Researcher: The target is a methylated-DNA-[protein]-cysteine S-methyltransferase DNA binding domain-containing protein: MDDAYLEAVLDLVATIPPGRAMTYGTVAEVVAERFVAAGEPARGGPRQVGHVMARAGGDVPWWRVVNASGAPPARHLQRALAELRAEATPLVADGTRVALRRAIWFPDEPG

The starting binder is a nanobody: DVQLVESGGGLVQPGGSLRLSCAASGRTSSIGAMGWFRQAPGKEREFIGAIRKYSGSTYYAVSEKGRFTISRDNSKNTLYLQMNSLRPEDTAVYYCAAFAPFTLSFTASTVAYWGQGTLVTVSS

How does it sit on the target?

Modeller: Its CDR2 and CDR3 loops lie against a largely helical surface. In CDR2, Arg52, Tyr54 and Ser55 surround target Glu7, and Ser57 hydrogen-bonds to target Asp3. In CDR3, Pro101 rests on target Asp11, Phe102 on target Ala8 and Arg34, and Leu104 on target Glu40. Numbering is sequential along each chain, without an antibody scheme. All structures and binding outcomes here are computed, not measured.

Researcher: What would you expect G56S with F102L to do to binding?

Modeller: Probably weaken it. Binder Gly56 in CDR2 only grazes target Glu7, while binder Phe102 lies against target Ala8 and Arg34. The new design has no reliable placement, so its contacts cannot explain the loss or single out either mutation.

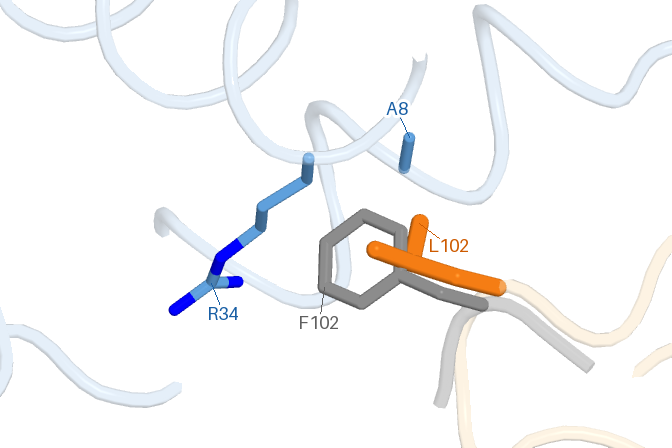
F102L beside target Ala8 and Arg34, with the old side chain gray, the new one orange and target residues blue. In every panel, a dashed line is a polar contact in that particular model; the text counts only contacts that most of the models share.

Researcher: Does G32S with S57G improve binding, or is it a liability?

Modeller: Neither; it is predicted to be about neutral. Binder position 32, in CDR1, goes from brushing target Glu7 to brushing Asp11. Binder Gly57 cannot keep serine's hydrogen bond to target Asp3, and binder Tyr54 loses hold of target Glu7. A new backbone hydrogen bond from binder Phe102 to target Asp11 may compensate. The starting design remains the running best.

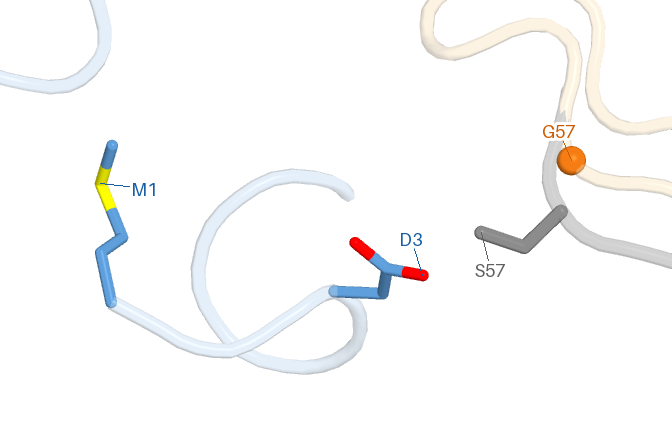
S57G beside target Met1 and Asp3.

Researcher: Would R52Y with A108E be a step backward?

Modeller: No, a large predicted step forward, and both mutations are carried on. Binder Arg52 lies only against target Glu7, whereas Tyr52 also covers target Asp3 and Ala4. Binder Phe102 gains a backbone hydrogen bond to target Asp11. Position 108 in CDR3 makes no lasting contact either way, so the broad ring against the helix is the likelier cause, though it is not isolated.

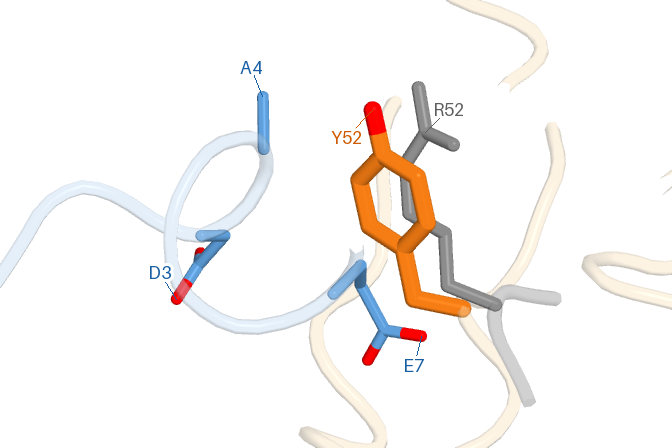
R52Y beside target Asp3, Ala4 and Glu7.

Researcher: The design with Y54H and F102E binds about as well as the running best. True or false?

Modeller: False; it is predicted to bind far worse, with no dependable pose. Binder Tyr54 normally covers target Glu7, Leu10, Asp11, Asp59 and Val60, and binder Phe102 meets target Ala8, Arg34 and Phe35. Both replacements offer less nonpolar surface, and glutamate may also be repelled by target Asp11.

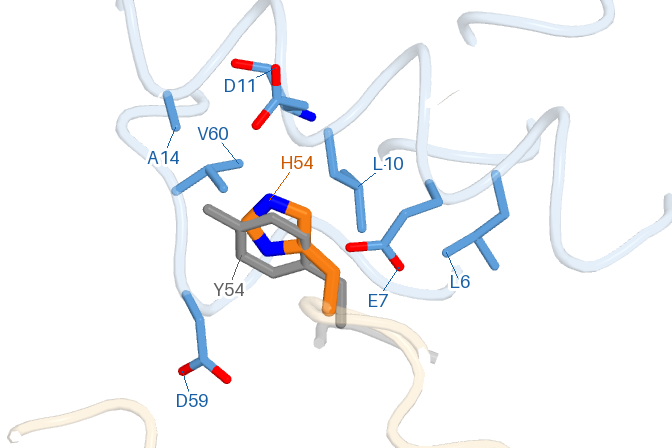
Y54H among target Glu7, Leu10, Asp11, Asp59 and Val60.

Researcher: What happens to binding with G32S and S55A?

Modeller: It likely goes up, making this the running best. Where glycine only skims target Glu7, binder Ser32 hydrogen-bonds to both Glu7 and Asp11. Binder Ala55 gives up serine's side-chain bond to Glu7, keeps the backbone one and leans on target Asp3, while binder Ser57 loses its packing there. A hydroxyl bridging two carboxylates plausibly helps, but Ser32 makes no such bonds in the earlier G32S design, so its surroundings seem to matter.

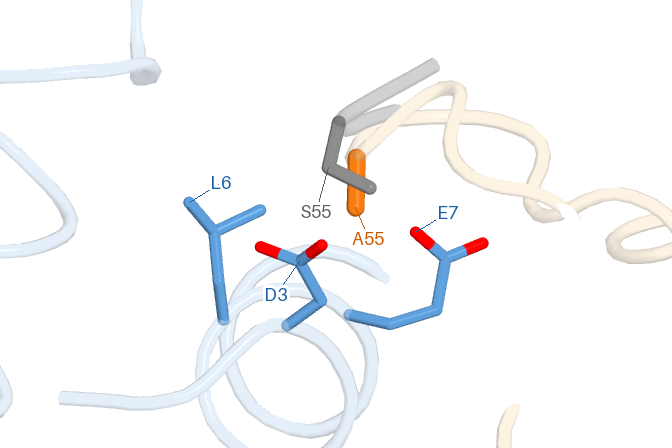
S55A beside target Asp3, Leu6 and Glu7.

Researcher: What effect, if any, would you expect from Y52F with Y54V?

Modeller: Probably much weaker binding. Binder Tyr52 sits on target Asp3 and Glu7, and binder Tyr54 reaches target Leu10 and Val60. No trustworthy pose emerges after the change. Valine may be too short to replace a ring, though the hydroxyl lost at 52 could also matter.

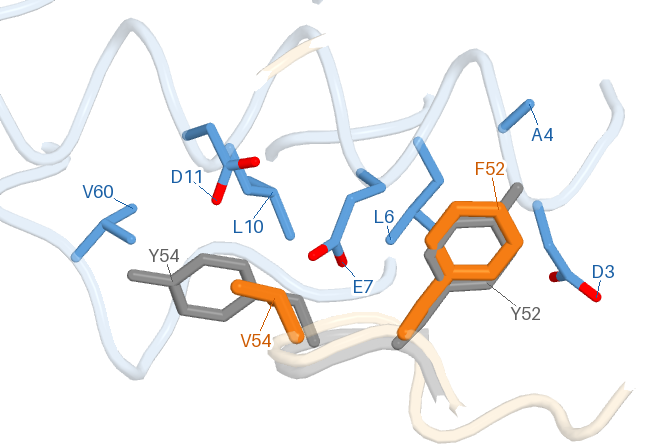
Y54V and Y52F with target Asp3, Glu7, Leu10 and Val60.

Researcher: Is F102L alone an improvement or a liability?

Modeller: It improves predicted binding and joins the running best. Binder Phe102 contacts target Ala8, Val31 and Arg34. Leucine trades Val31 for target Asp11 and Leu12 and keeps the backbone hydrogen bond to Asp11, while binder Leu104 gains target Arg34. The smaller, branched side chain may fit better between the helices. That casts suspicion on G56S in the first pairing, although the rest of the binder differs too.

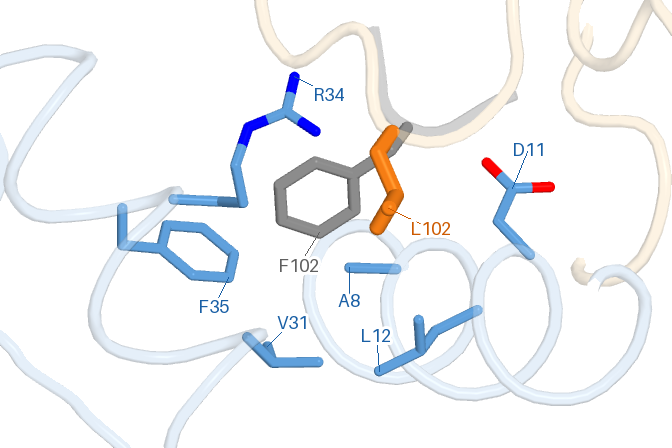
F102L among target Ala8, Asp11, Leu12, Val31 and Arg34.

Researcher: Would S57M with L102T set this binder back?

Modeller: Yes, modelled binding worsens sharply. Binder Met57 touches target Asp3 without serine's hydrogen bond. Binder Thr102 meets target Arg34 and Phe35 but loses Ala8, Asp11 and Leu12, and binder Leu104 slips from target Arg34 and Ala38 toward Glu40. Threonine may be too short and polar to span the helices, though either mutation could contribute.

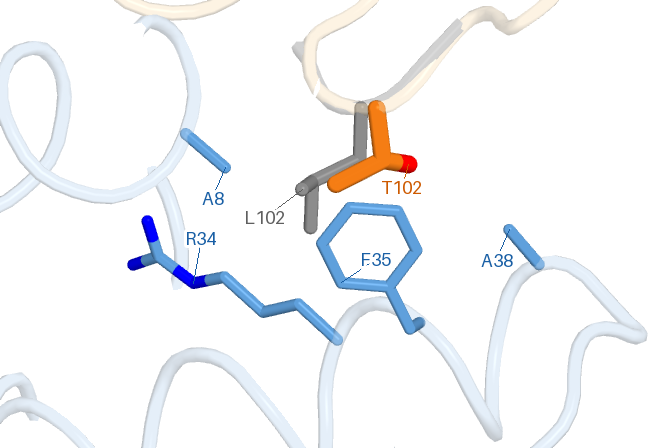
L102T near target Ala8, Arg34, Phe35 and Ala38, with the old binder laid onto the new pose.

Researcher: True or false: the L104Y design and the running best bind about equally?

Modeller: False; its computed binding is far worse. Binder Leu104 nestles against target Arg34, Phe35 and Ala38. Tyrosine keeps only Phe35 of these and reaches target Glu40. Binder Leu102 also loses target Leu12, although binder Tyr54 gains target Asp59. This mutation stands alone, and the likely reading is that the ring is too bulky for leucine's place.

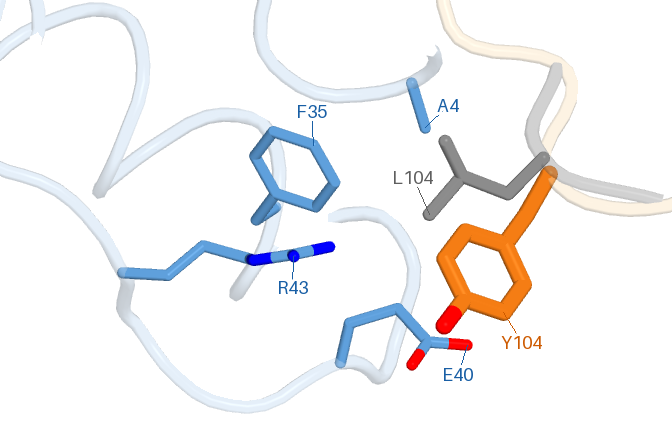
L104Y near target Phe35, Glu40 and Arg43, with the old binder laid onto the new pose.

Researcher: How does binding change with S32G and L104V?

Modeller: It likely drops a long way. Binder Gly32 has no hydroxyl for the bonds to target Glu7 and Asp11. Binder Val104, shorter than leucine, keeps target Phe35 but loses Arg34 and Ala38. Polar and nonpolar contacts go together, so their shares of the loss are unknown.

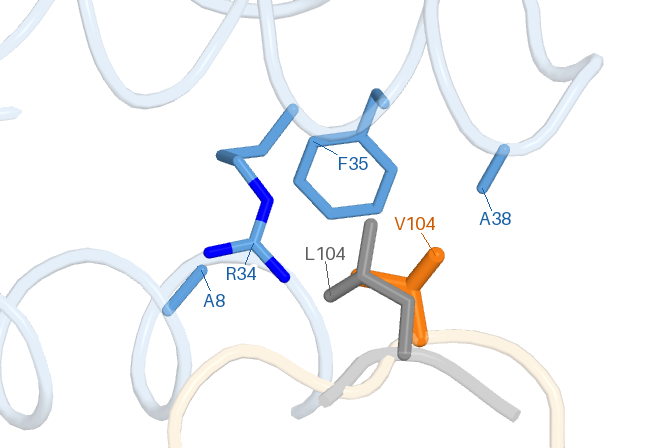
L104V beside target Arg34, Phe35 and Ala38.

Researcher: What should P101H with L102R do to binding strength?

Modeller: Probably reduce it. Binder His101 keeps proline's contacts with target Asp11 and Thr15 and adds a hydrogen bond to Asp11. Binder Arg102, however, loses leucine's contacts with target Ala8, Asp11 and Leu12, retaining only the like-charged Arg34. That lost packing may outweigh the added bond.

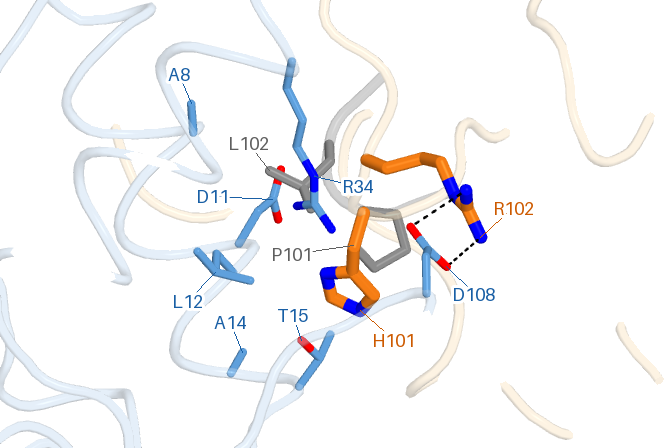
L102R and P101H with target Ala8, Asp11, Leu12, Thr15 and Arg34.

Researcher: Does A55N with S57K help binding, or is it a liability?

Modeller: It is a serious predicted liability. Binder Asn55 trades alanine's packing on target Asp3 for Leu6, and adds hydrogen bonds to target Glu7 and the backbone of Asp3. Binder Lys57 loses serine's bond and scarcely reaches Asp3, despite their opposite charges. The contacts do not readily explain so large a drop; extra hydrogen bonds need not make a better design.

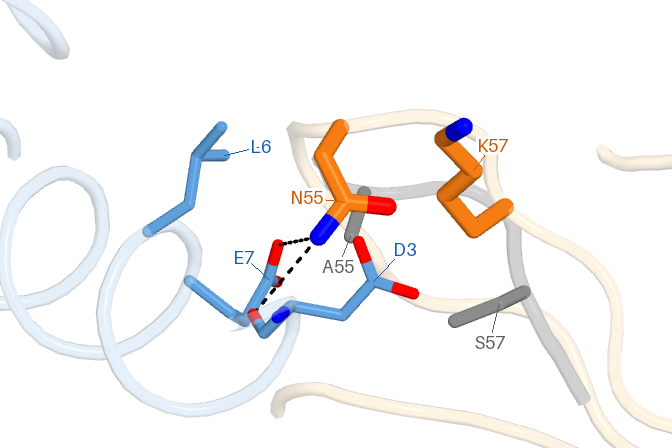
A55N and S57K beside target Asp3, Leu6 and Glu7.

Researcher: Would L102F with L104P be a step backward?

Modeller: Yes, binding is expected to worsen. Binder Phe102 touches the same residues as leucine but lacks the backbone hydrogen bond to target Asp11. Binder Pro104 keeps target Ala38 while losing Arg34 and Phe35. Proline has less reach and constrains the backbone, which may disturb this stretch of CDR3.

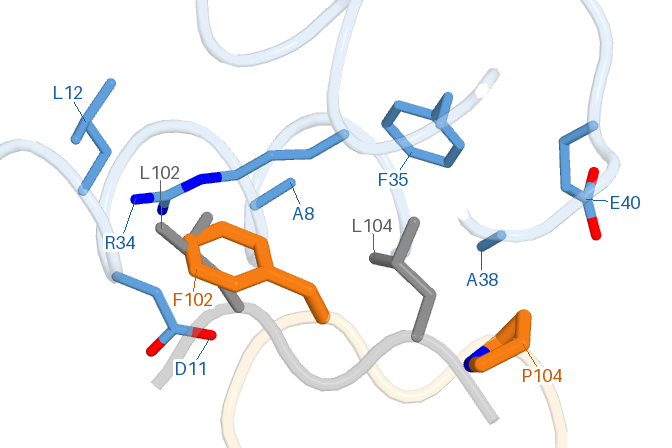
L102F and L104P with target Asp11, Arg34, Phe35 and Ala38.

Researcher: Suppose I claim that Y52P with Y54F leaves binding about level. True or false?

Modeller: False; the prediction is far worse. Binder Phe54 preserves tyrosine's contacts, but binder Pro52 holds only target Glu7, leaving Asp3 and Ala4. This points toward the missing ring at 52, without excluding a role for the hydroxyl at 54.

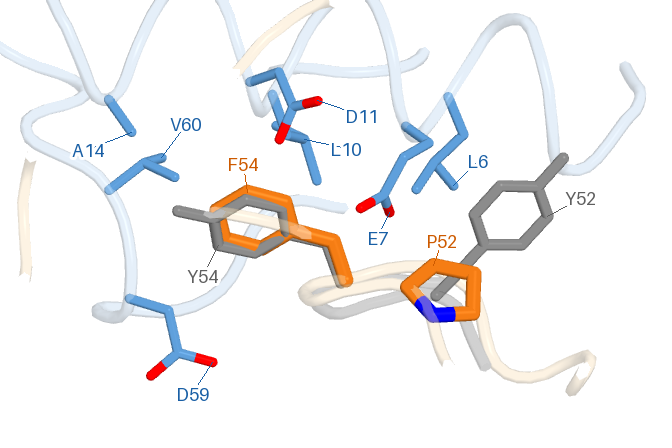
Y54F and Y52P with target Glu7, Leu10, Asp11 and Val60.

Researcher: What happens to binding in the design with Y54A and L102K?

Modeller: It likely falls steeply, and the binder's placement becomes uncertain. Alanine removes the ring that covers target Leu10 and Val60, while lysine brings a charge to the position that meets target Ala8 and Leu12. Both loops presumably lose nonpolar packing.

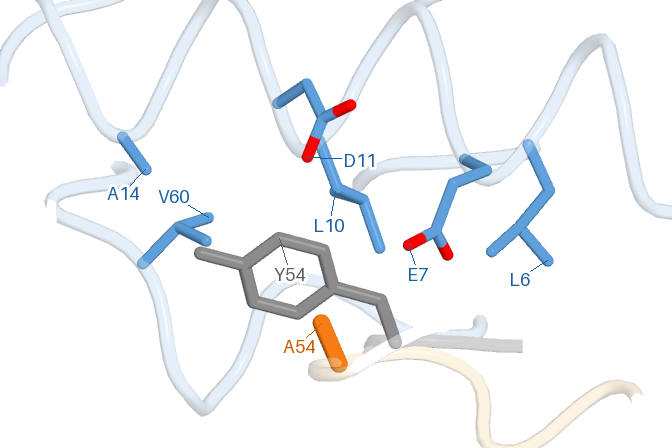
Y54A near target Glu7, Leu10, Asp11 and Val60, with the variant laid onto the earlier design's pose.

Researcher: What would you expect from Y52R with A55S?

Modeller: Probably far weaker binding. These restore the starting residues, replacing the ring over target Asp3, Ala4 and Glu7 and the alanine against Asp3. There is no reliable pose to inspect, but the result agrees with the earlier gains from designs that introduce binder Tyr52 and Ala55.

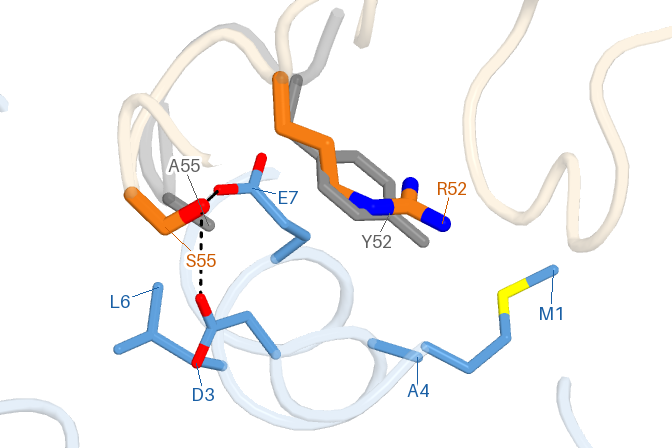
A55S and Y52R beside target Asp3, Ala4 and Glu7.

Researcher: Does L102N improve binding or hinder it?

Modeller: It is predicted to hinder it. Binder Asn102 keeps the backbone bond to target Asp11 and even adds a hydrogen bond to target Arg34, but loses leucine's packing against target Ala8, Asp11 and Leu12. The side chains are similar in size, so this lone mutation suggests that nonpolar character matters here.

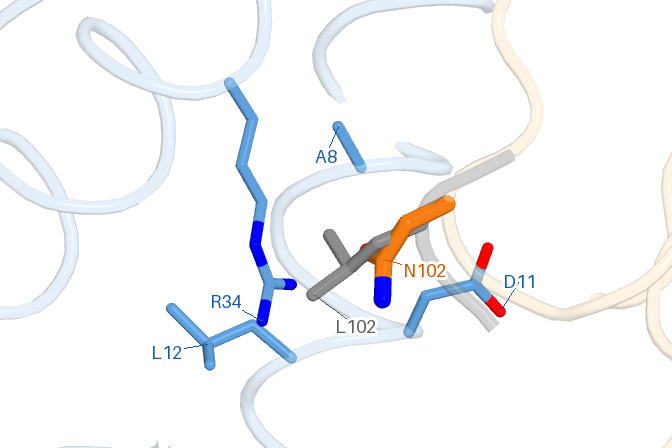
L102N among target Ala8, Asp11, Leu12 and Arg34.

Researcher: Would Y54V with S57G be a setback?

Modeller: Yes, a large one in predicted binding, with no settled pose. The mutations remove the ring against target Leu10 and Val60 and the hydroxyl bonded to target Asp3. S57G appears earlier in a neutral design, whereas both Y54V designs fare badly, so valine is the stronger suspect.

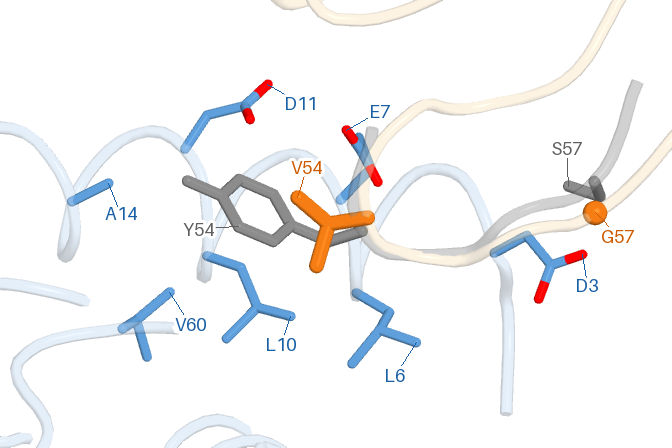
Y54V and S57G with target Asp3, Glu7, Leu10 and Val60.

Researcher: Which design is best overall?

Modeller: The one carrying G32S, R52Y, S55A, F102L and A108E, which has a confidently modelled interface and is predicted to bind far better than the start. Its sequence is: DVQLVESGGGLVQPGGSLRLSCAASGRTSSISAMGWFRQAPGKEREFIGAIYKYAGSTYYAVSEKGRFTISRDNSKNTLYLQMNSLRPEDTAVYYCAAFAPLTLSFTESTVAYWGQGTLVTVSS

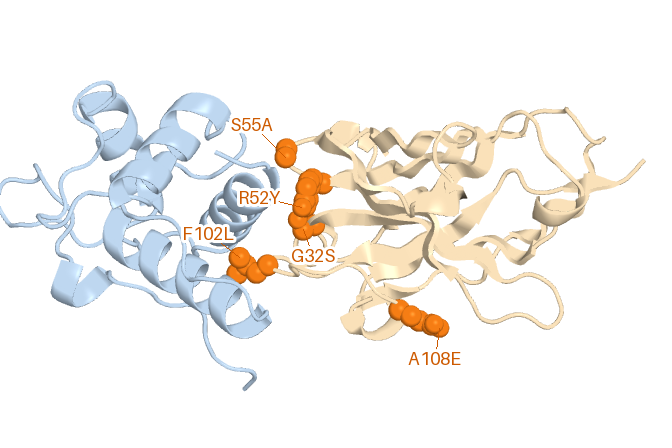
The whole final complex, with the target pale blue, the binder pale orange and side chains that differ from the start as orange spheres.

Researcher: What does this target want from a binder?

Modeller: Along the target's acidic stretch of Asp3, Glu7 and Asp11, the predictions favor rings and small, neutral hydrogen-bonding groups. Binder Tyr52 covers target Asp3, Ala4 and Glu7, and binder Tyr54 extends to target Leu10 and Val60. The binder's Ser32 and Ser57 supply hydroxyls, its compact Ala55 and Pro101 add packing, and its backbone from Lys53 to Ala55 bonds to target Glu7. These preferences are inferred from paired mutations, and binder Glu108 has no evident role.

The clearest evidence is in CDR3, where the predictions favor medium-sized aliphatic side chains: Leu102 among target Ala8, Leu12 and Arg34, and Leu104 against target Arg34, Phe35 and Ala38. They disfavor polar or charged residues at binder 102, a bulkier or shorter residue at 104, and designs that give up either tyrosine or enlarge 55 and 57 together.